Researcher: The target is a DUF5318 domain-containing protein from Actinomycetes.

Target sequence: MPVRNQRHIVDYALRKRALLRQYRAGTVSRAEVCDAGPYLLRAAEYHGERIEHPCPVCTRQNMSLVAWVFGSELGQASGSARRPDELDRMTQLFSEFTVFVVEVCRMCRWNHVAISYVLGTGGTGPGRSRAQQAAAP

Starting minibinder: GLKKMSKDELLSRLRSLGRAAPGNPAAFRRFTREAFEIAVLLKESDDDDDDNEDAIRELRELFAEVLSQ

A model of the two together, with the target as the first chain:
């Protein structure tokens, strides 16, 4: 189900590529980049969406995407992982909140933020480009 | 680990990681990874909801600052 009305989209692919260059060059260790903790791994298991992109470090497993939400209107939901159907409901309830999508390898524990964007009922601004895209790298 | 740290210690750690992130891909990734873990730990605390909301708000502000770079 596509997430509608994503605004202020930021793609972290350049930062990810720069880090992976350091890893391949041996200036950053596997232990440094494959350090997903138990909470992120549980979020990937219970709230994550498997994608058809293999882990760039171990190359043996497709990654999962986890969406984390933050916003002043979210109260206790701020700082939590959410499934896509929850994001769709929240988009209709709050004027603005930010989503950070993290890629996680549950096998080797690689993790990196992939994309961020803003959801919500929106402001009063004129003209909007619309993109019906799944939040996936 | 992070489970042993107080709320103030967790936020102080995040501030330090955030200061290291500019121009440093490894520090940027470390910051984002630890921020998500700390968010979970803050929500698991038995602290007052008002204190918890303040800590999560500061965490969100640090996120916005670091990720806008």
């Amino acid at each position: 189900m596509p997430v509608r009305n994503q605004r202020h989209i930021v793609d972290y692919a350049l930062r990810k590529r720069a880090l992976l260059r350091q890893y391949r060059a041996g200036t950053v260790s596997r232990a440094e980049v494959c350090d997903a903790g138990p909470y992120l791994l549980r979020a990937a298991e219970y709230h994550g969406e498997r994608i058809e992109h293999p882990c760039p470090v171990c190359t043996r497993q497709n990654m999962s995407l986890v969406a984390w939400v933050f916003g002043s209107e979210l109260g206790q939901a701020s700082g939590s992982a959410r499934r896509p159907d929850e994001l769709d409901r929240m988009t209709q309830l709050f004027s603005e909140f930010t989503v950070f999508v993290v890629e996680v390898c549950r096998m080797c524990r690689w993790n990196h933020v992939a994309i961020s964007y803003v959801l919500g009922t929106g402001g009063t601004g004129p003209g909007r480009s619309r993109a019906q895209q799944a939040a996936a790298p | 680990g992070l489970k042993k740290m107080s709320k103030d210690e967790l936020l102080s750690r995040l501030r330090s990681l955030g200061r290291a992130a500019p121009g440093n891909p490894a520090a940027f990734r470390r910051f984002t990874r630890e921020a998500f873990e700390i968010a979970v730990l803050l929500k698991e605390s038995d602290d007052d909801d008002d204190d918890n909301e303040d800590a999560i708000r500061e965490l969100r502000e640090l996120f916005a600052e670091v990720l806008s770079q």

Modeller: All structures and binding effects here are computed predictions, with no experimental measurements behind them.

Researcher: The first trial makes the binder replacements Phe28His and Glu37Gln, both in helix 2. Phe28 rests against target Tyr12, Arg15, His112 and Val113, and Glu37 against target Tyr39. What happens?

Modeller: Predicted affinity is much lower. The binder cannot be placed reliably, so there are no contacts to interpret, and neither replacement can be singled out.

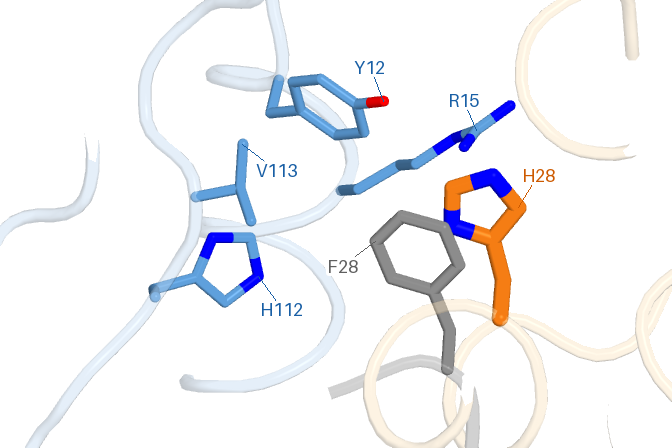
Phe28His beside target Tyr12, Arg15, His112 and Val113, with the old side chain gray, the new one orange and target residues blue. Dashes in these pictures mark polar contacts in a single prediction; only those that persist from model to model count as bonds in the text.

Researcher: What about Phe28Met with Glu53Arg and Leu59Phe? In helix 3, Glu53 grazes target Gln76 and Leu59 meets target Phe70.

Modeller: Computed binding goes down sharply. Again no dependable bound structure emerges to explain why.

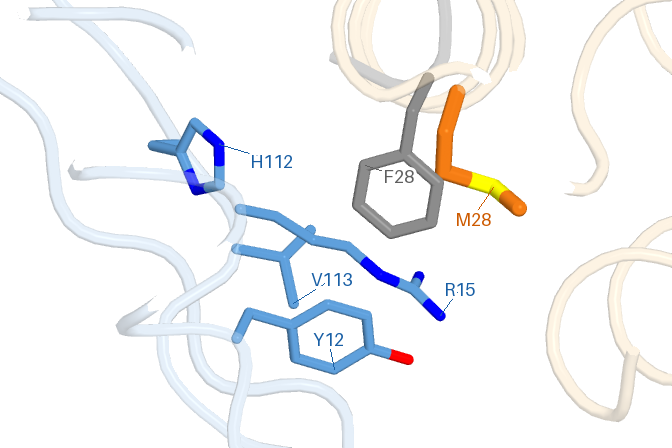
Phe28Met beside target Tyr12, Arg15, His112 and Val113.

Researcher: And Phe28Lys alone, at that same patch?

Modeller: It is predicted to bind far more weakly. Its placement is uncertain, but a positive charge may be unwelcome near target Arg15.

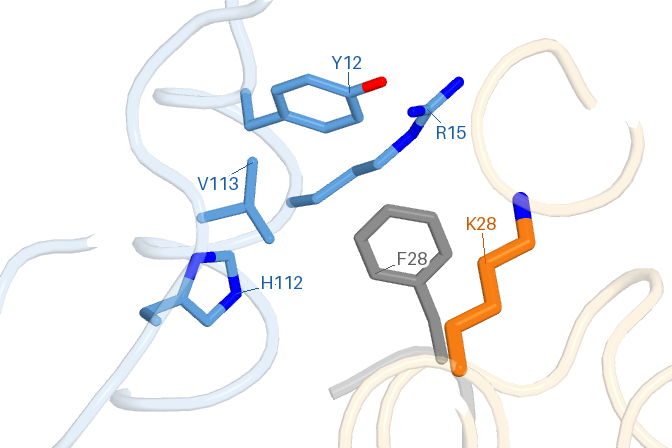
Phe28Lys beside target Tyr12, Arg15, His112 and Val113.

Researcher: Next come Ala39Phe and Arg60Leu. Ala39, in helix 2, touches target Gly79; Arg60, in helix 3, lies along target Phe70, Gly71 and Ser72.

Modeller: Predicted affinity is about the same. Phe39 reaches target Phe70, Ser78 and Gly79, while Leu60 keeps only Phe70. Binder Phe36 and Leu59 lose target Phe100 and Phe70 respectively, so gains and losses may cancel.

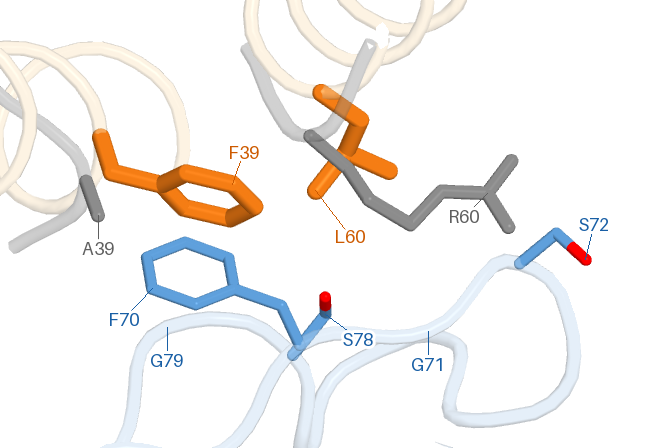
Arg60Leu and Ala39Phe near target Phe70, Gly71, Ser72, Ser78 and Gly79.

Researcher: What does reversing that arginine's charge with Arg60Asp do?

Modeller: Computed binding holds roughly steady. Asp60 touches target Gly71 and hydrogen-bonds to target Ser78, which suggests that a positive charge is dispensable here.

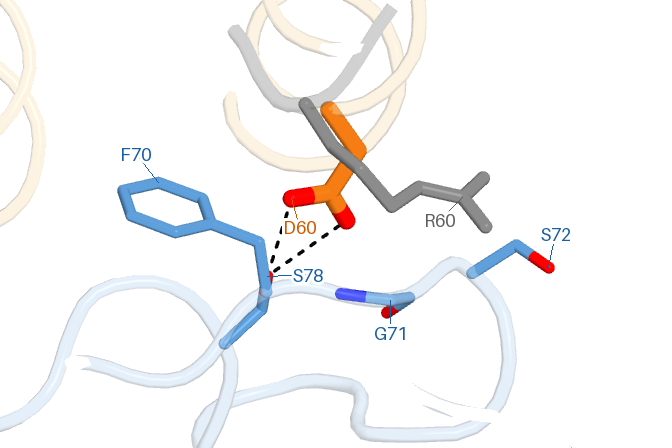
Arg60Asp near target Phe70, Gly71, Ser72 and Ser78.

Researcher: Now Phe28Met and Glu53His accompany Phe36Met. Phe36, in helix 2, sits among target Trp68, Phe70, Phe100 and Val102.

Modeller: Predicted affinity is far lower. Met28 retains only target Arg15, and His53 still just grazes target Gln76. Met36 meets target Leu40, Trp68 and Val102 but misses both phenylalanines. Flexible methionines may cover these surfaces poorly, though the replacements' effects cannot be separated.

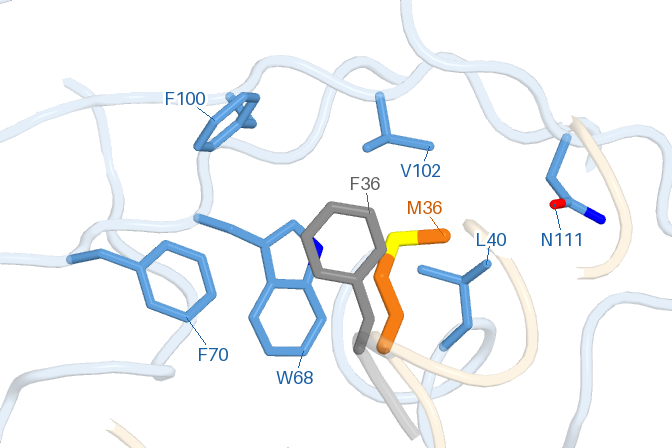
Phe36Met among target Leu40, Trp68, Phe70, Phe100 and Val102.

Researcher: How do Arg33Ser and Arg60Gly fare? Arg33, in helix 2, forms a salt bridge with target Asp35 and bonds to its backbone; Arg60 lies by target Phe70.

Modeller: This design is predicted to bind more tightly and becomes the current lead. Ser33 hydrogen-bonds to target Asp35 and Asn111, while Gly60 hardly reaches Phe70. Binder Glu37 gains hydrogen bonds to the backbone of target Tyr39 and Leu40. Smaller side chains may let helix 2 settle better, but neither replacement earns the credit alone.

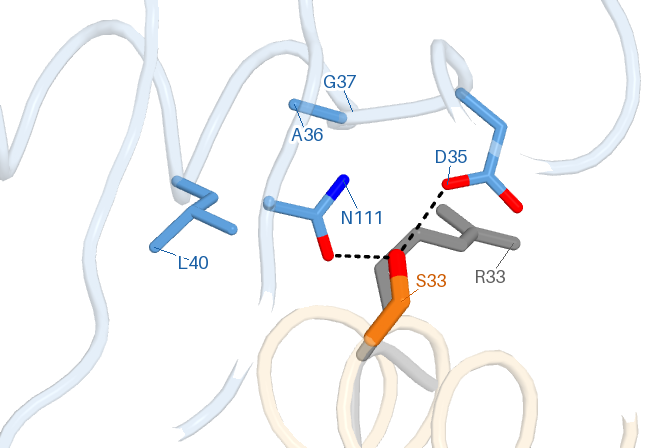
Arg33Ser near target Asp35, Gly37, Leu40 and Asn111.

Researcher: On that new lead, what about Ala26Val, Phe36Trp and Val40Ile? Ala26 skims target Leu19, Gln22 and Val28. Phe36 now contacts target Tyr39, Leu40, Ala43, Trp68 and Ala81, and Val40 meets target Tyr39.

Modeller: Computed binding goes down. Val26 packs against target Leu19 and Val28, Trp36 meets target Leu40, Val66, Trp68 and Val102, and Ile40 keeps Tyr39. However, binder Ser33 and Glu37 each lose a hydrogen bond, perhaps because the added bulk displaces the helix.

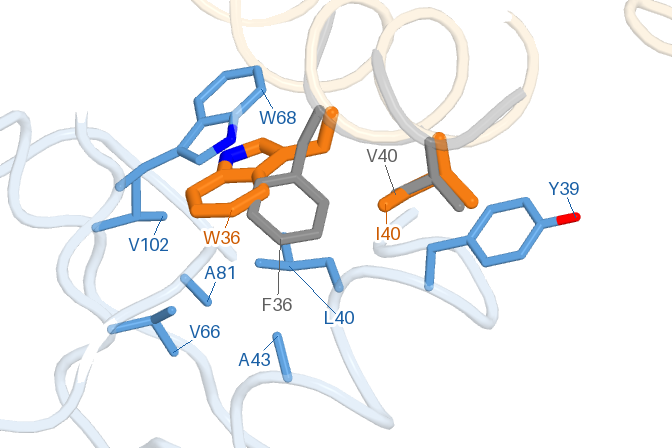
Phe36Trp and Val40Ile near target Tyr39, Leu40, Trp68 and Val102.

Researcher: The next trial combines Ala39Leu, Leu41Ser and Glu44Asp in helix 2. Ala39 now touches target Trp68; Leu41 and Glu44 both contact target Tyr39, Glu44 with a hydrogen bond.

Modeller: Predicted affinity is lower. Leu39 reaches target Trp68, Phe70 and Gly79, but the shorter Ser41 and Asp44 largely let go of target Tyr39, which may outweigh that gain.

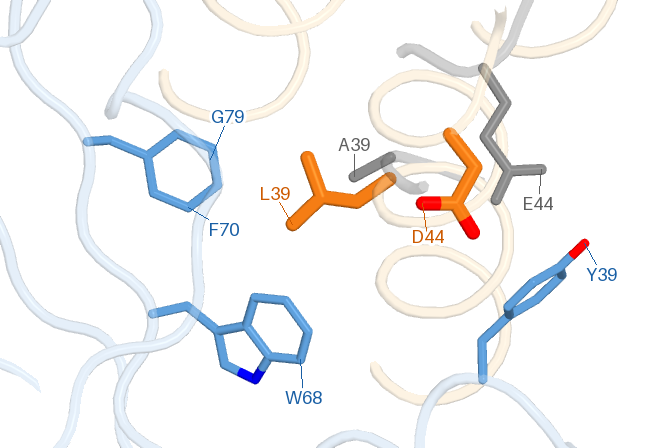
Ala39Leu and Glu44Asp near target Tyr39, Trp68, Phe70 and Gly79.

Researcher: And Ala39Lys with Leu41Gln, changing those same contacts with target Trp68 and Tyr39?

Modeller: The design is predicted to bind more weakly. Lys39 hydrogen-bonds to the backbone of target Gln76 and Ser78, while binder Lys43 loses its bond to Ser78, so the lysines may compete. Gln41 makes no lasting contact, and binder Ser33 loses its bond to target Asn111.

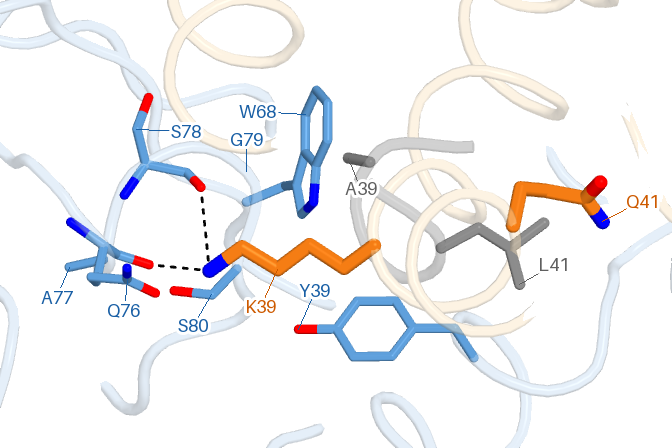
Ala39Lys and Leu41Gln near target Tyr39, Trp68, Gln76 and Ser78.

Researcher: What about Glu37Lys and Leu41Lys? Both old residues touch target Tyr39, and Glu37 holds those two backbone bonds.

Modeller: Predicted affinity is little changed, and the current lead stays. Lys41 has no stable partner, but Lys37 forms a salt bridge and a backbone hydrogen bond with target Asp35, possibly compensating for the lost contacts.

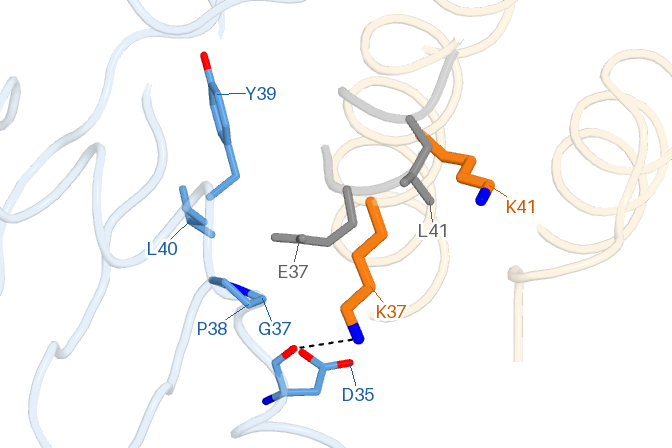
Glu37Lys and Leu41Lys near target Asp35, Gly37, Tyr39 and Leu40.

Researcher: Asp48Ser changes a binder loop residue with no persistent target contact. What follows?

Modeller: Computed binding stays about level. Ser48 also finds no partner, which probably explains the indifference.

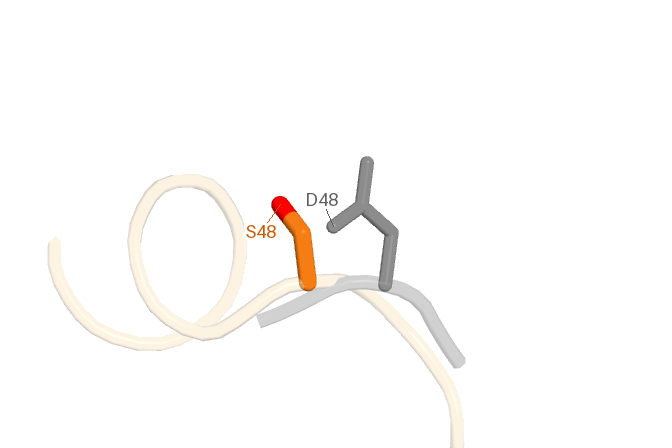
Asp48Ser, with no target residue close enough to draw.

Researcher: Then comes Phe28Gln. The ring still lies against target Tyr12, Arg15, His112 and Val113.

Modeller: Predicted affinity is higher, making this the current lead. Gln28 gives up most of that patch but packs against Arg15 and hydrogen-bonds to it. Binder Asp49 and Glu53 also gain contact with target Gln76. A neutral amide may suit the arginine better than the earlier replacements do, although those sit in the starting design.

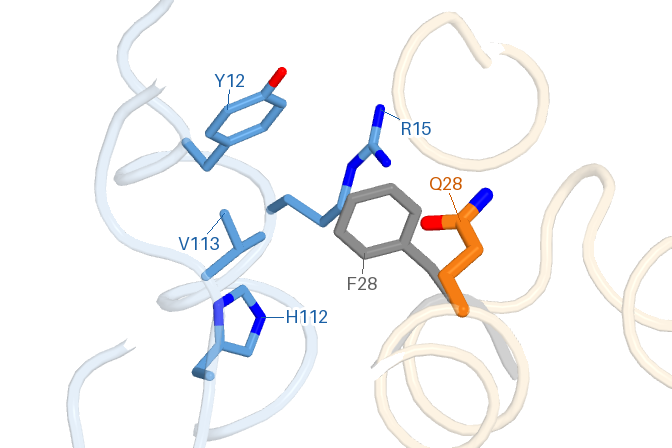
Phe28Gln beside target Tyr12, Arg15, His112 and Val113.

Researcher: What does Glu37Gln do by itself? Glu37 touches target Gly37 and Tyr39 and bonds to the backbone of target Tyr39 and Leu40.

Modeller: Computed binding goes down steeply. Gln37 still touches Tyr39 but loses both bonds, and binder Gln28 loses its packing against target Arg15. Backbone NH groups at the start of a helix welcome hydrogen-bond acceptors, so losing that anchor is a plausible cause.

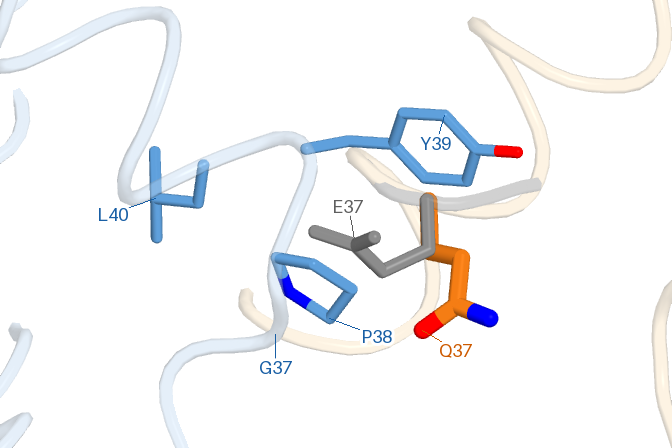
Glu37Gln beside target Gly37, Pro38, Tyr39 and Leu40.

Researcher: And Ala39Glu with Lys43Trp? Ala39 only brushes target Trp68 and Gly79, while Lys43 bonds to the backbone of target Gln76 and Ser78.

Modeller: This design is predicted to bind much more weakly, and it has no trustworthy placement. Tryptophan probably cannot reproduce lysine's bonds to that loop, though Glu39 could also be responsible.

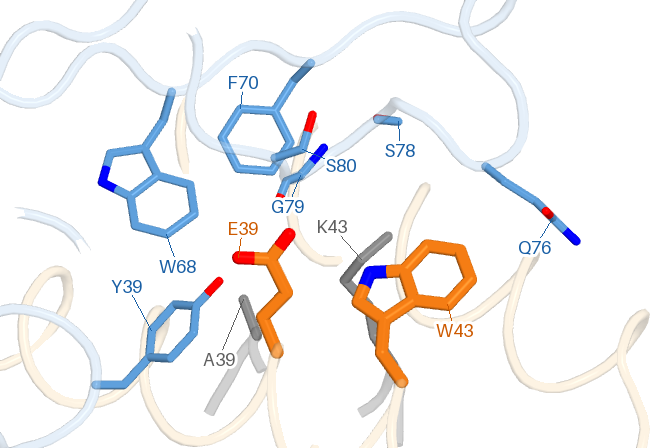
Lys43Trp and Ala39Glu near target Trp68, Gln76, Ser78 and Gly79.

Researcher: Next, Glu37Gln comes with Phe63Leu and Leu67Met. Glu37 has its backbone bonds; in helix 3, Phe63 contacts target Trp68 and Phe100, and Leu67 contacts target Tyr12, Phe100 and Val113.

Modeller: Computed binding goes up, and all three replacements enter the current lead. This time Gln37 keeps both backbone bonds. Leu63 meets target Phe70 and Phe100, while Met67 preserves leucine's contacts, including a bond from its backbone to target Arg15. Binder Arg29 and Ser33 regain bonds to target Asn111. Since Glu37Gln alone is so costly, the helix 3 changes may allow a fit that accommodates it.

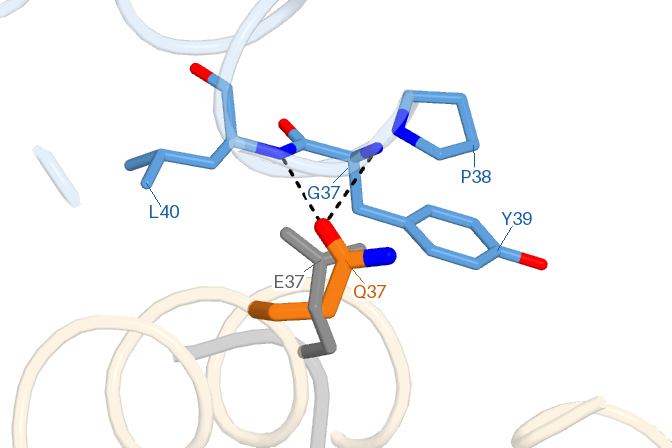
Glu37Gln beside target Gly37, Pro38, Tyr39 and Leu40.

Researcher: What about Asp8Ala, Ala35Ser and Val40Gly? Asp8 in helix 1 and Ala35 in helix 2 have no regular target partners; Val40 rests on target Tyr39 and Trp68.

Modeller: Predicted affinity is essentially unchanged, so the current lead stays. Ala8 and Ser35 remain unengaged, and Gly40 scarcely reaches either ring. Binder Ala39 gains contact with Trp68 and binder Glu44 bonds to Tyr39, perhaps making up the difference.

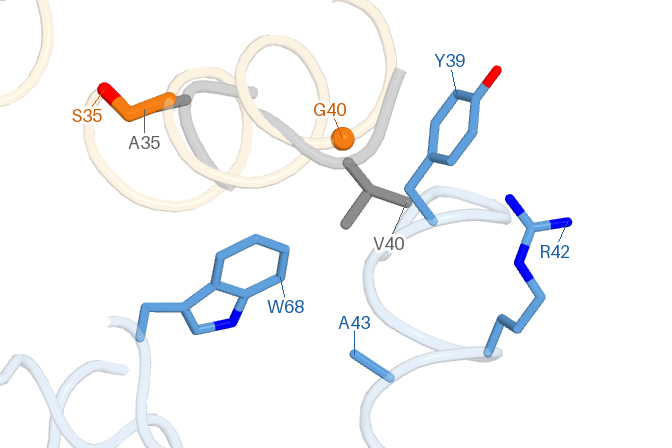
Val40Gly and Ala35Ser near target Tyr39, Arg42, Ala43 and Trp68.

Researcher: Which design is best overall?

Modeller: The one carrying Phe28Gln, Arg33Ser, Glu37Gln, Arg60Gly, Phe63Leu and Leu67Met. Its predicted affinity is much higher than the starting design's, and its interface is modelled with confidence.

Final sequence: GLKKMSKDELLSRLRSLGRAAPGNPAAQRRFTSEAFQIAVLLKESDDDDDDNEDAIRELGELLAEVMSQ

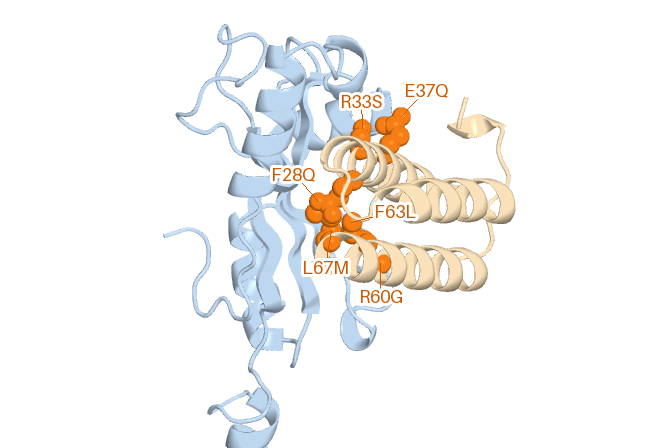
The whole final complex, with the target pale blue, the binder pale orange and side chains that differ from the start as orange spheres.

Researcher: So what does this target want from a binder?

Modeller: The predictions favor hydrophobic packing bordered by well-placed hydrogen bonds. Binder Phe36, Leu63 and Met67 together cover target Tyr12, Trp68, Phe70, Phe100, Val102 and Val113.

Around them, the favored binder has a neutral amide at 28 for target Arg15, and Arg29 and a small polar Ser33 for target Asp35 and Asn111. An acceptor at 37 engages the backbone of target Tyr39 and Leu40, with glutamine favored only alongside the helix 3 replacements. Binder Lys43 holds the backbone of target Gln76 and Ser78, while binder Leu41 and Glu44 rest against target Tyr39. Binder positions 48 and 60 appear tolerant.

The predictions disfavor lysine at binder position 28. Less certainly, because the replacements come in groups, they also disfavor histidine or methionine there, methionine or tryptophan at 36, charge at 39, tryptophan at 43, and shortening 41 and 44 together.